The target is a DNA/RNA helicase from Bifidobacterium.

Target sequence: MPIFVKYANSQYDDRFLGLQEMRYFSKNNRTEDSPEFQWMKYGYGTEAWQEDHFIPLFVMRKEESDEAKYYYVGHVAAVNDLHTITRKTEGDGGATVNLAVANLRLAKPLDPELFRHLTGMATS

Starting minibinder sequence: SLAGVLARAVARVLEALRREFRESGDLEKLDFYVIAYVRGGRPVAEFVPREETPAAARVRAAFERLFARILREELRR

All structures and binding effects described here are inferred by computation, and none has been measured.

Computationally, the binder carrying K29Q and F32W binds less favorably than the parent sequence, the best design so far and at this point the starting one. In the parent, loop residue K29 grazes target K108, and F32 on the binder's first strand rests against target Y72. The variant has no reliably modelled pose, so crowding by the larger tryptophan is only a possible explanation.

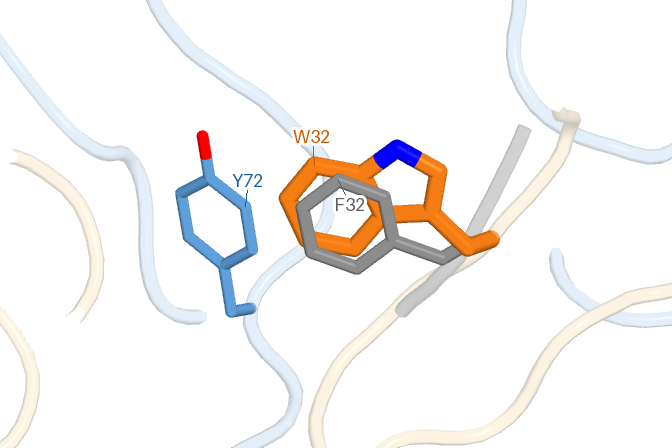
F32W beside target Y72, with the old side chain in gray, the new one in orange and the target in blue. The close-ups each come from a single predicted structure, whose polar contacts are dashed; the description keeps to bonds found in a majority of the models.

The binder with I35G is predicted to underperform the parent sequence. I35 extends from the strand onto target K69 and Y71, and with glycine there the binder cannot be placed with confidence. Glycine removes the packing surface and loosens the backbone, and either change could weaken the strand's pairing with the target.

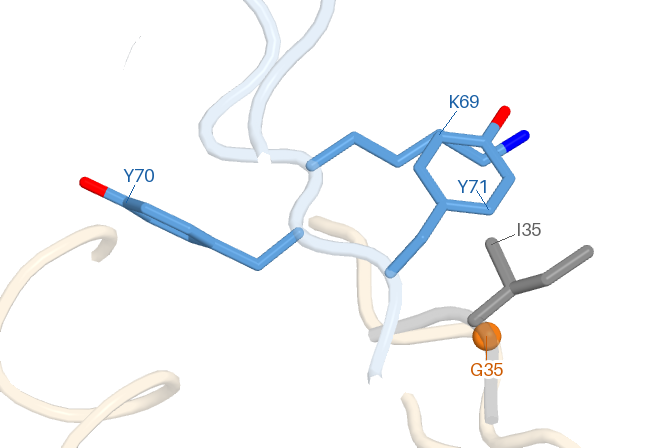
I35G with target K69, Y70 and Y71.

The variant with V34I and Y37Q shows a computed gain in affinity and becomes the parent sequence. Both strand positions keep their partners: residue 34 packs and shares a backbone hydrogen bond with target Y72, and residue 37 lies against target K69. Binder V38 gains packing with target A68, while binder A11 loses target F58. Isoleucine may fill the space beside the tyrosine better, but the two edits' contributions cannot be separated.

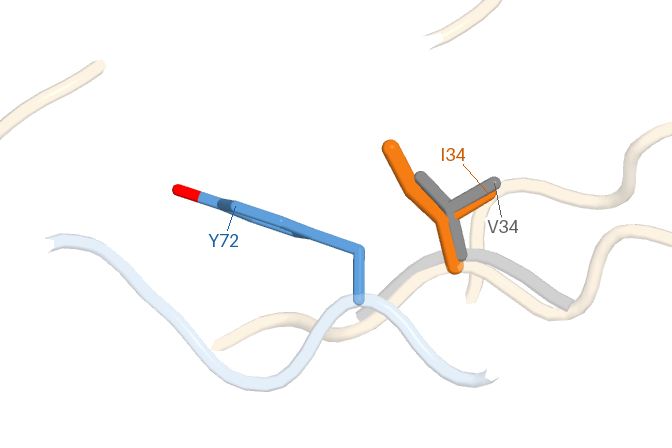
V34I next to target Y72.

For L14F with V38W, the predicted outcome is a large loss of affinity. L14, on the binder's first helix, sits among target F54, F58 and Y72, and strand residue V38 meets target A68. No dependable pose emerges for the variant. Both edits add bulk where the surfaces already touch, which suggests that at least one site is overfilled.

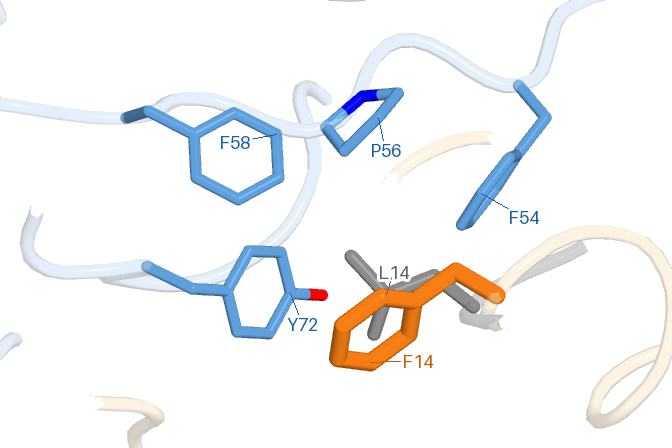
L14F among target F54, P56, F58 and Y72.

In the calculations, the binder carrying I34F and A36Q binds far less favorably than the parent sequence. The strand keeps its backbone hydrogen bonds to target Y72 and Y70. Both new side chains reach target F58, and Q36 also leans on target Y70. Added contact need not be favorable: the phenyl ring may crowd the interface, or the polar amide may be poorly satisfied among aromatic rings.

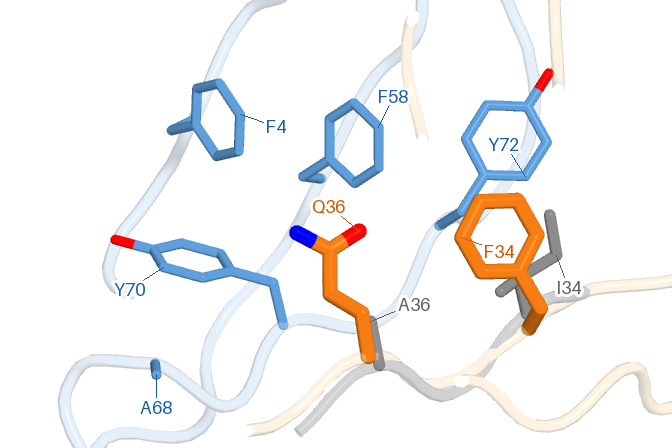
I34F and A36Q with target F4, F58, A68, Y70 and Y72.

The binder with L14A and R50N is expected to bind more weakly than the parent sequence. Alanine still touches target F54 and Y72 but falls short of F58, which binder A11 now contacts. In a binder loop, R50 only skims target L110, D111 and P112, and asparagine skims D111 alone. An underfilled aromatic patch is a plausible cause, though the loop edit may contribute.

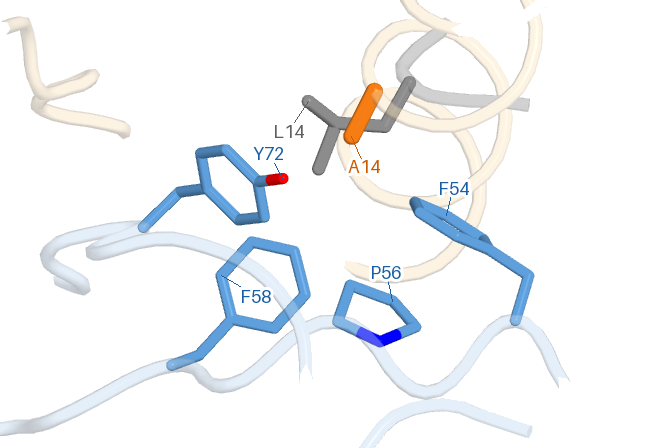
L14A among target F54, P56, F58 and Y72.

The variant with E28V and K29F, modelled against the target, loses affinity. In the parent, both loop residues hold target K108 through backbone hydrogen bonds. F29 keeps its bond, but V28 only brushes target H75 and K108. Binder L30 also loses its hydrogen bond to that lysine, and binder D31 its salt bridge. The hydrophobic pair appears to disturb a loop arranged around a positive charge.

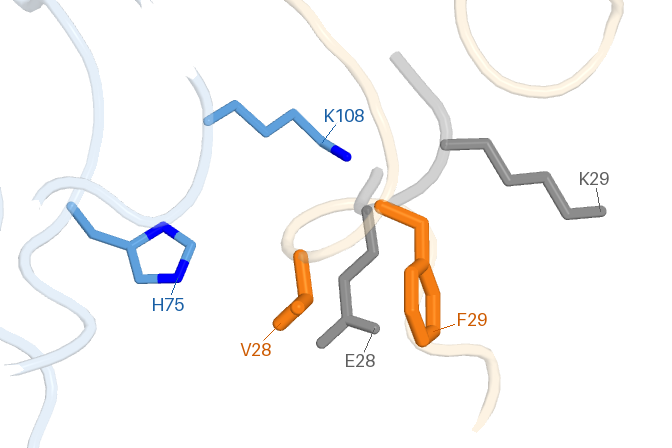
E28V and K29F near target H75 and K108.

For A3I with F32L, the prediction is a loss of affinity. On the helix, isoleucine turns a glancing contact with target A68 and Y70 into real packing, while leucine on the strand still meets target Y72. A salt bridge forms between binder R50 and target D111, and the one between binder D31 and target K108 disappears. Losing that bridge or the aromatic ring at position 32 may outweigh the new contacts.

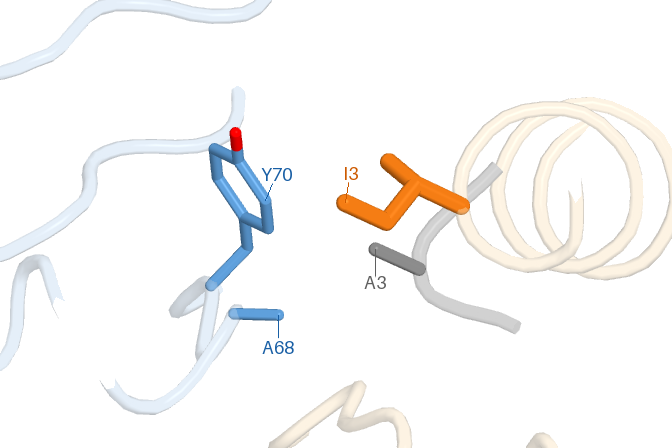
A3I beside target A68 and Y70.

Computationally, the binder carrying L14I binds comparably to the parent sequence, which is retained. Isoleucine reaches the same target rings as leucine: F54, F58 and Y72. This helix position seems to tolerate different branching when size and hydrophobicity are preserved.

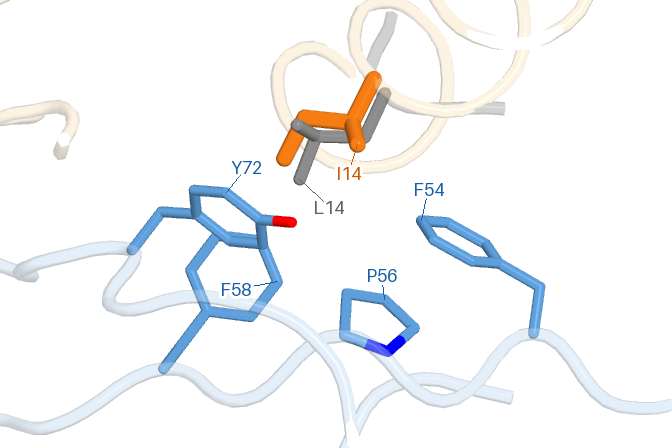
L14I among target F54, P56, F58 and Y72.

The binder with F32V is predicted to fall far below the parent sequence. Phenylalanine lies against target Y72, whereas the valine variant has no trustworthy pose. Here the effect belongs to position 32 alone. Since valine generally suits strands, the likely deficit is the reach and broad face of the missing ring.

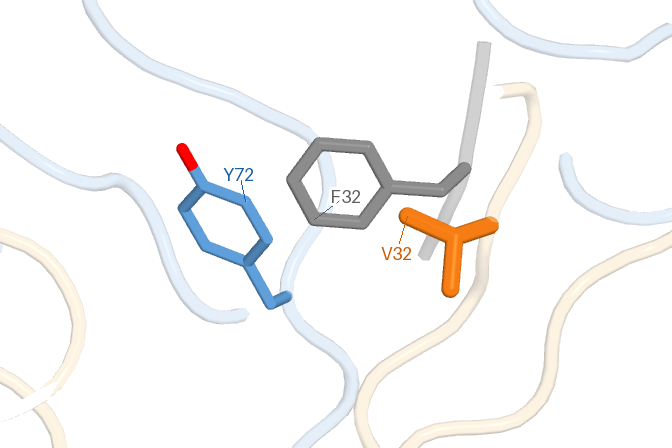
F32V next to target Y72.

Variant A7W shows essentially no change in computed affinity and is not carried forward. Alanine on the helix touches target F4. Tryptophan instead meets target P2 and Y70, and binder L6 also comes against Y70. The large ring seems to exchange one contact for others of similar worth.

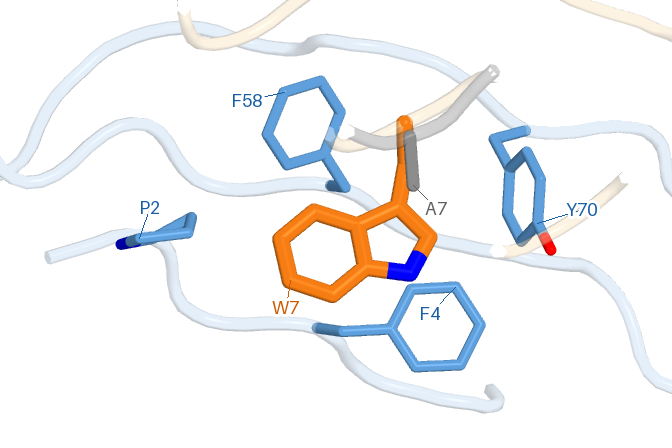
A7W with target P2, F4, F58 and Y70.

For Y33V with Q37A, the predicted outcome is a steep loss of affinity. Strand positions 33 and 37 still touch target L114 and K69, respectively, so the contacts do not explain the result. The shorter side chains may simply cover less of those partners.

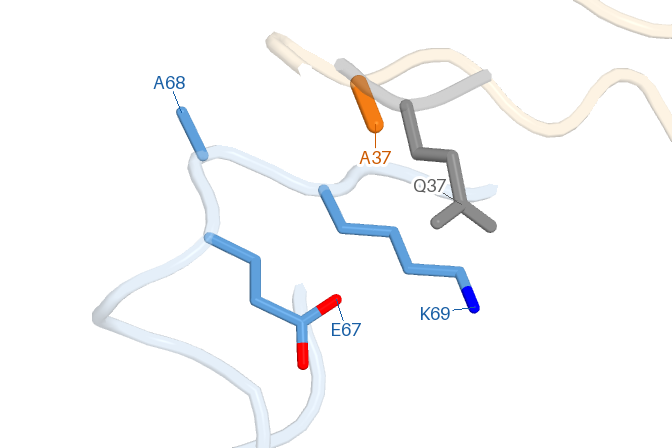
Q37A near target E67, A68 and K69.

As modelled, the binder carrying R18W and Q37Y binds much less favorably than the parent sequence. R18 on the helix donates hydrogen bonds to the backbone of target Q50 and E51 and rests on target F54. Tryptophan keeps F54 and adds target H75 but makes neither bond. Tyrosine 37 still meets target K69, while binder V38 loses its packing with target A68. The lost hydrogen bonds may matter, as may the reversal of the earlier Y37Q edit.

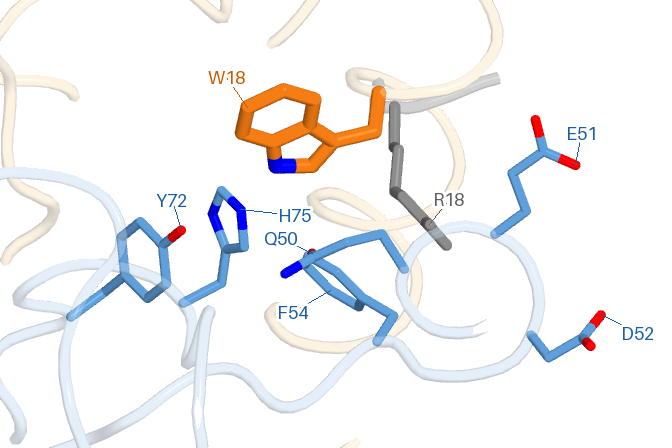
R18W with target Q50, E51, D52, F54, Y72 and H75.

The binder with E28D and I35A is computed to underperform the parent sequence. Aspartate preserves the loop's backbone hydrogen bond to target K108. Alanine on the strand keeps target Y71 but no longer reaches K69, and binder V38 slips from target A68. A salt bridge gained between binder R22 and target E51 evidently does not compensate. Together with I35G, this suggests that position 35 needs a substantial side chain.

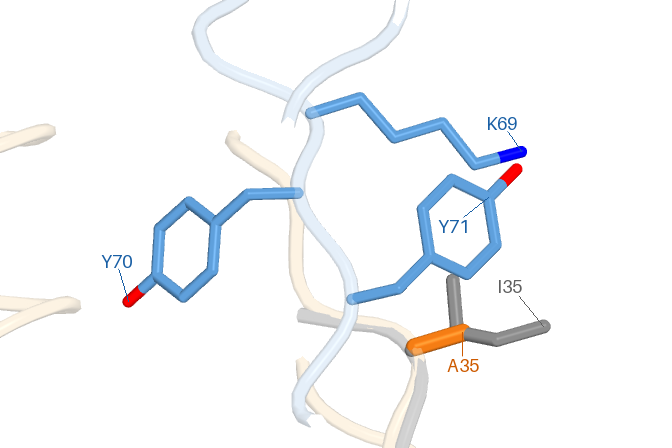
I35A with target K69, Y70 and Y71.

The variant with E20L and V38T has about the same predicted affinity as the parent sequence, which stays in place. Helix position 20 makes no lasting contact with the target as either residue. At position 38, valine's packing against target A68 gives way to threonine's faint touch on E67 and A68, suggesting that this packing contributes little.

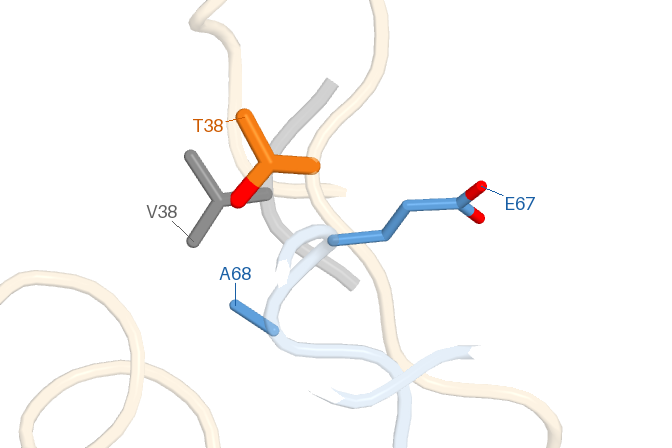
V38T beside target E67 and A68.

For K29W with Q37D, the expected outcome is a loss of affinity. Loop position 29 gives up its backbone hydrogen bond to target K108 and now only grazes it. Aspartate 37 still lies against target K69 but brings a negative charge close to target E67. Either the repulsion or the looser loop could account for the decline.

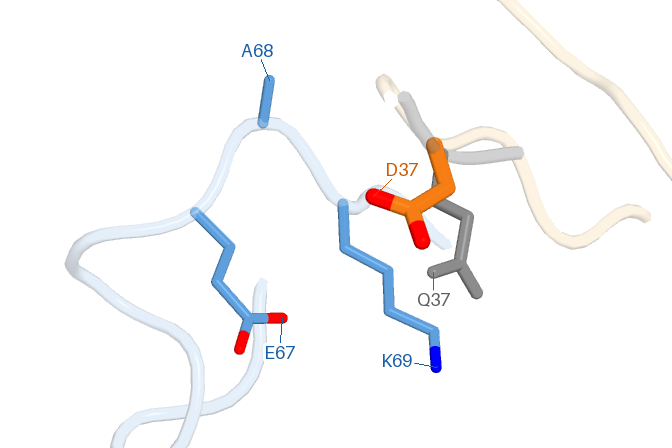
Q37D near target E67, A68 and K69.

Computationally, the binder carrying A7L binds far more favorably than the parent sequence and replaces it. Alanine touches only target F4, whereas leucine spans F4, F58 and Y70, and binder A3 also settles against target Y70. Leucine appears to fill a hydrophobic hollow between the three rings. Tryptophan at this position packs against neither F4 nor F58, so shape probably matters more than bulk.

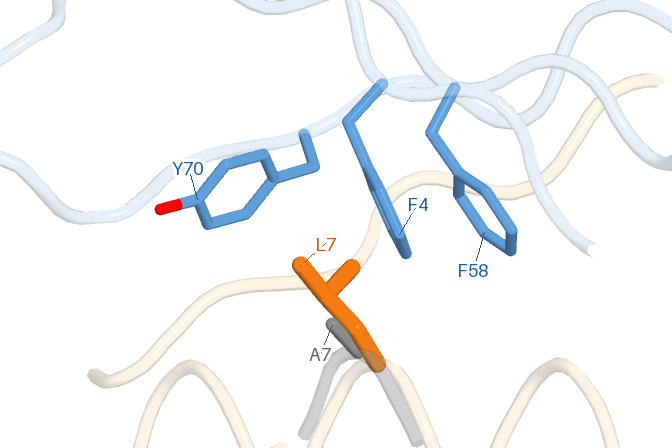
A7L among target F4, F58 and Y70.

The binder with A3M and F32Y is predicted to outbind the parent sequence, and both edits are carried forward. Methionine packs against target A68 as well as Y70, and tyrosine keeps a six-membered ring against target Y72. Binder A11 gains contact with target F58, binder Y33 reaches target D111, and binder Q37 hydrogen-bonds to the backbone of target E67, although binder V38 loses its packing with A68. Isoleucine at position 3 reaches the same two residues in the less favored A3I and F32L variant, so the difference may lie in methionine's flexibility, the ring at position 32, or both.

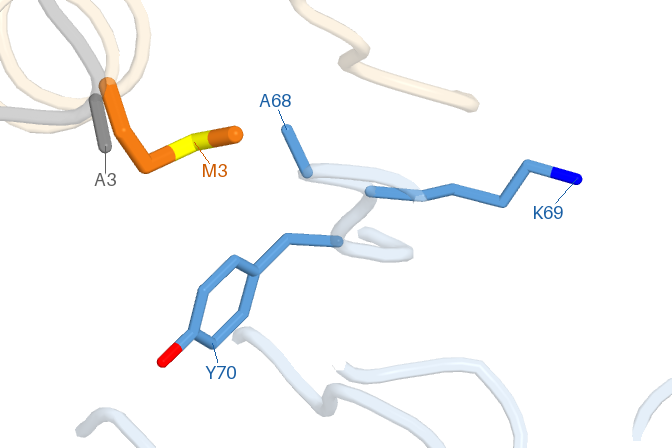
A3M with target A68, K69 and Y70.

The variant with M3W and L30W shows a large loss in computed affinity. W30 keeps the loop's backbone hydrogen bond to target K108, and W3 adds target K69 to methionine's partners. However, binder L7 and A11 both lose target F58, and binder Y33 loses target D111. The added bulk may lever the helix away from the aromatic patch, though neither tryptophan is tested alone.

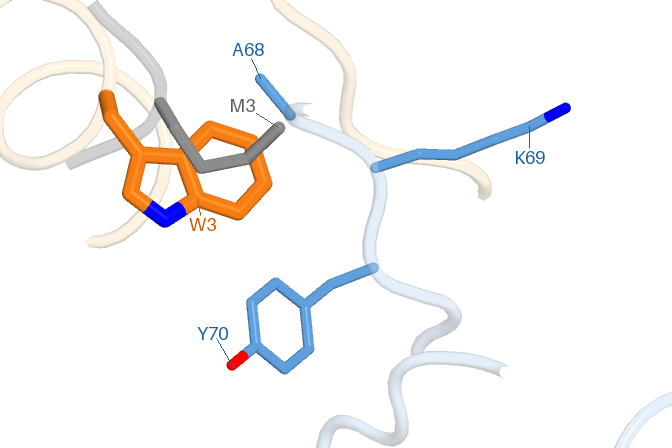
M3W with target A68, K69 and Y70.

The best design overall carries A3M, A7L, F32Y, V34I and Y37Q. It is predicted to bind far better than the starting sequence, with a confidently modelled interface.

Final sequence: SLMGVLLRAVARVLEALRREFRESGDLEKLDYYIIAQVRGGRPVAEFVPREETPAAARVRAAFERLFARILREELRR

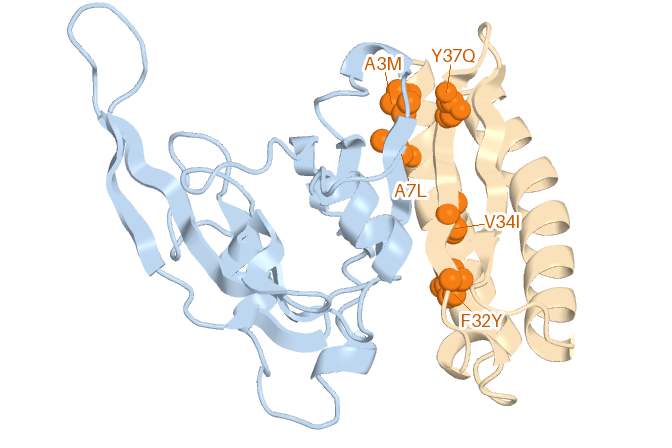
The final complex, with the target in pale blue, the binder in pale orange and the side chains that differ from the start as orange spheres.

The predictions favor a binder that lays a helix over the target's aromatic patch of F4, F54, F58, Y70 and Y72 and pairs a strand beside it. On the helix, medium-sized hydrophobic side chains fare best: leucine at position 7, which gives the clearest single gain, leucine or isoleucine at 14, and methionine at 3, supported by V10 and A11.

On the strand, binder positions 34, 36 and 38 make backbone hydrogen bonds to target Y72, Y70 and A68. The favored side chains are tyrosine or phenylalanine at 32, tyrosine at 33, isoleucine at 34 and 35, alanine at 36 and neutral glutamine at 37, although several of these preferences rest on paired edits. Around this core, the predictions favor keeping binder R18 against target F54, the largely polar binder loop from 28 to 31 around target K108, and binder R22 and R50 opposite target E51 and D111.

The predictions disfavor small side chains at binder positions 32 and 35. With less certainty, they also disfavor a negative charge near target E67, hydrophobic edits that disturb the hold on target K108, and large rings at binder positions 3, 14, 18 and 34, even when those rings add contacts.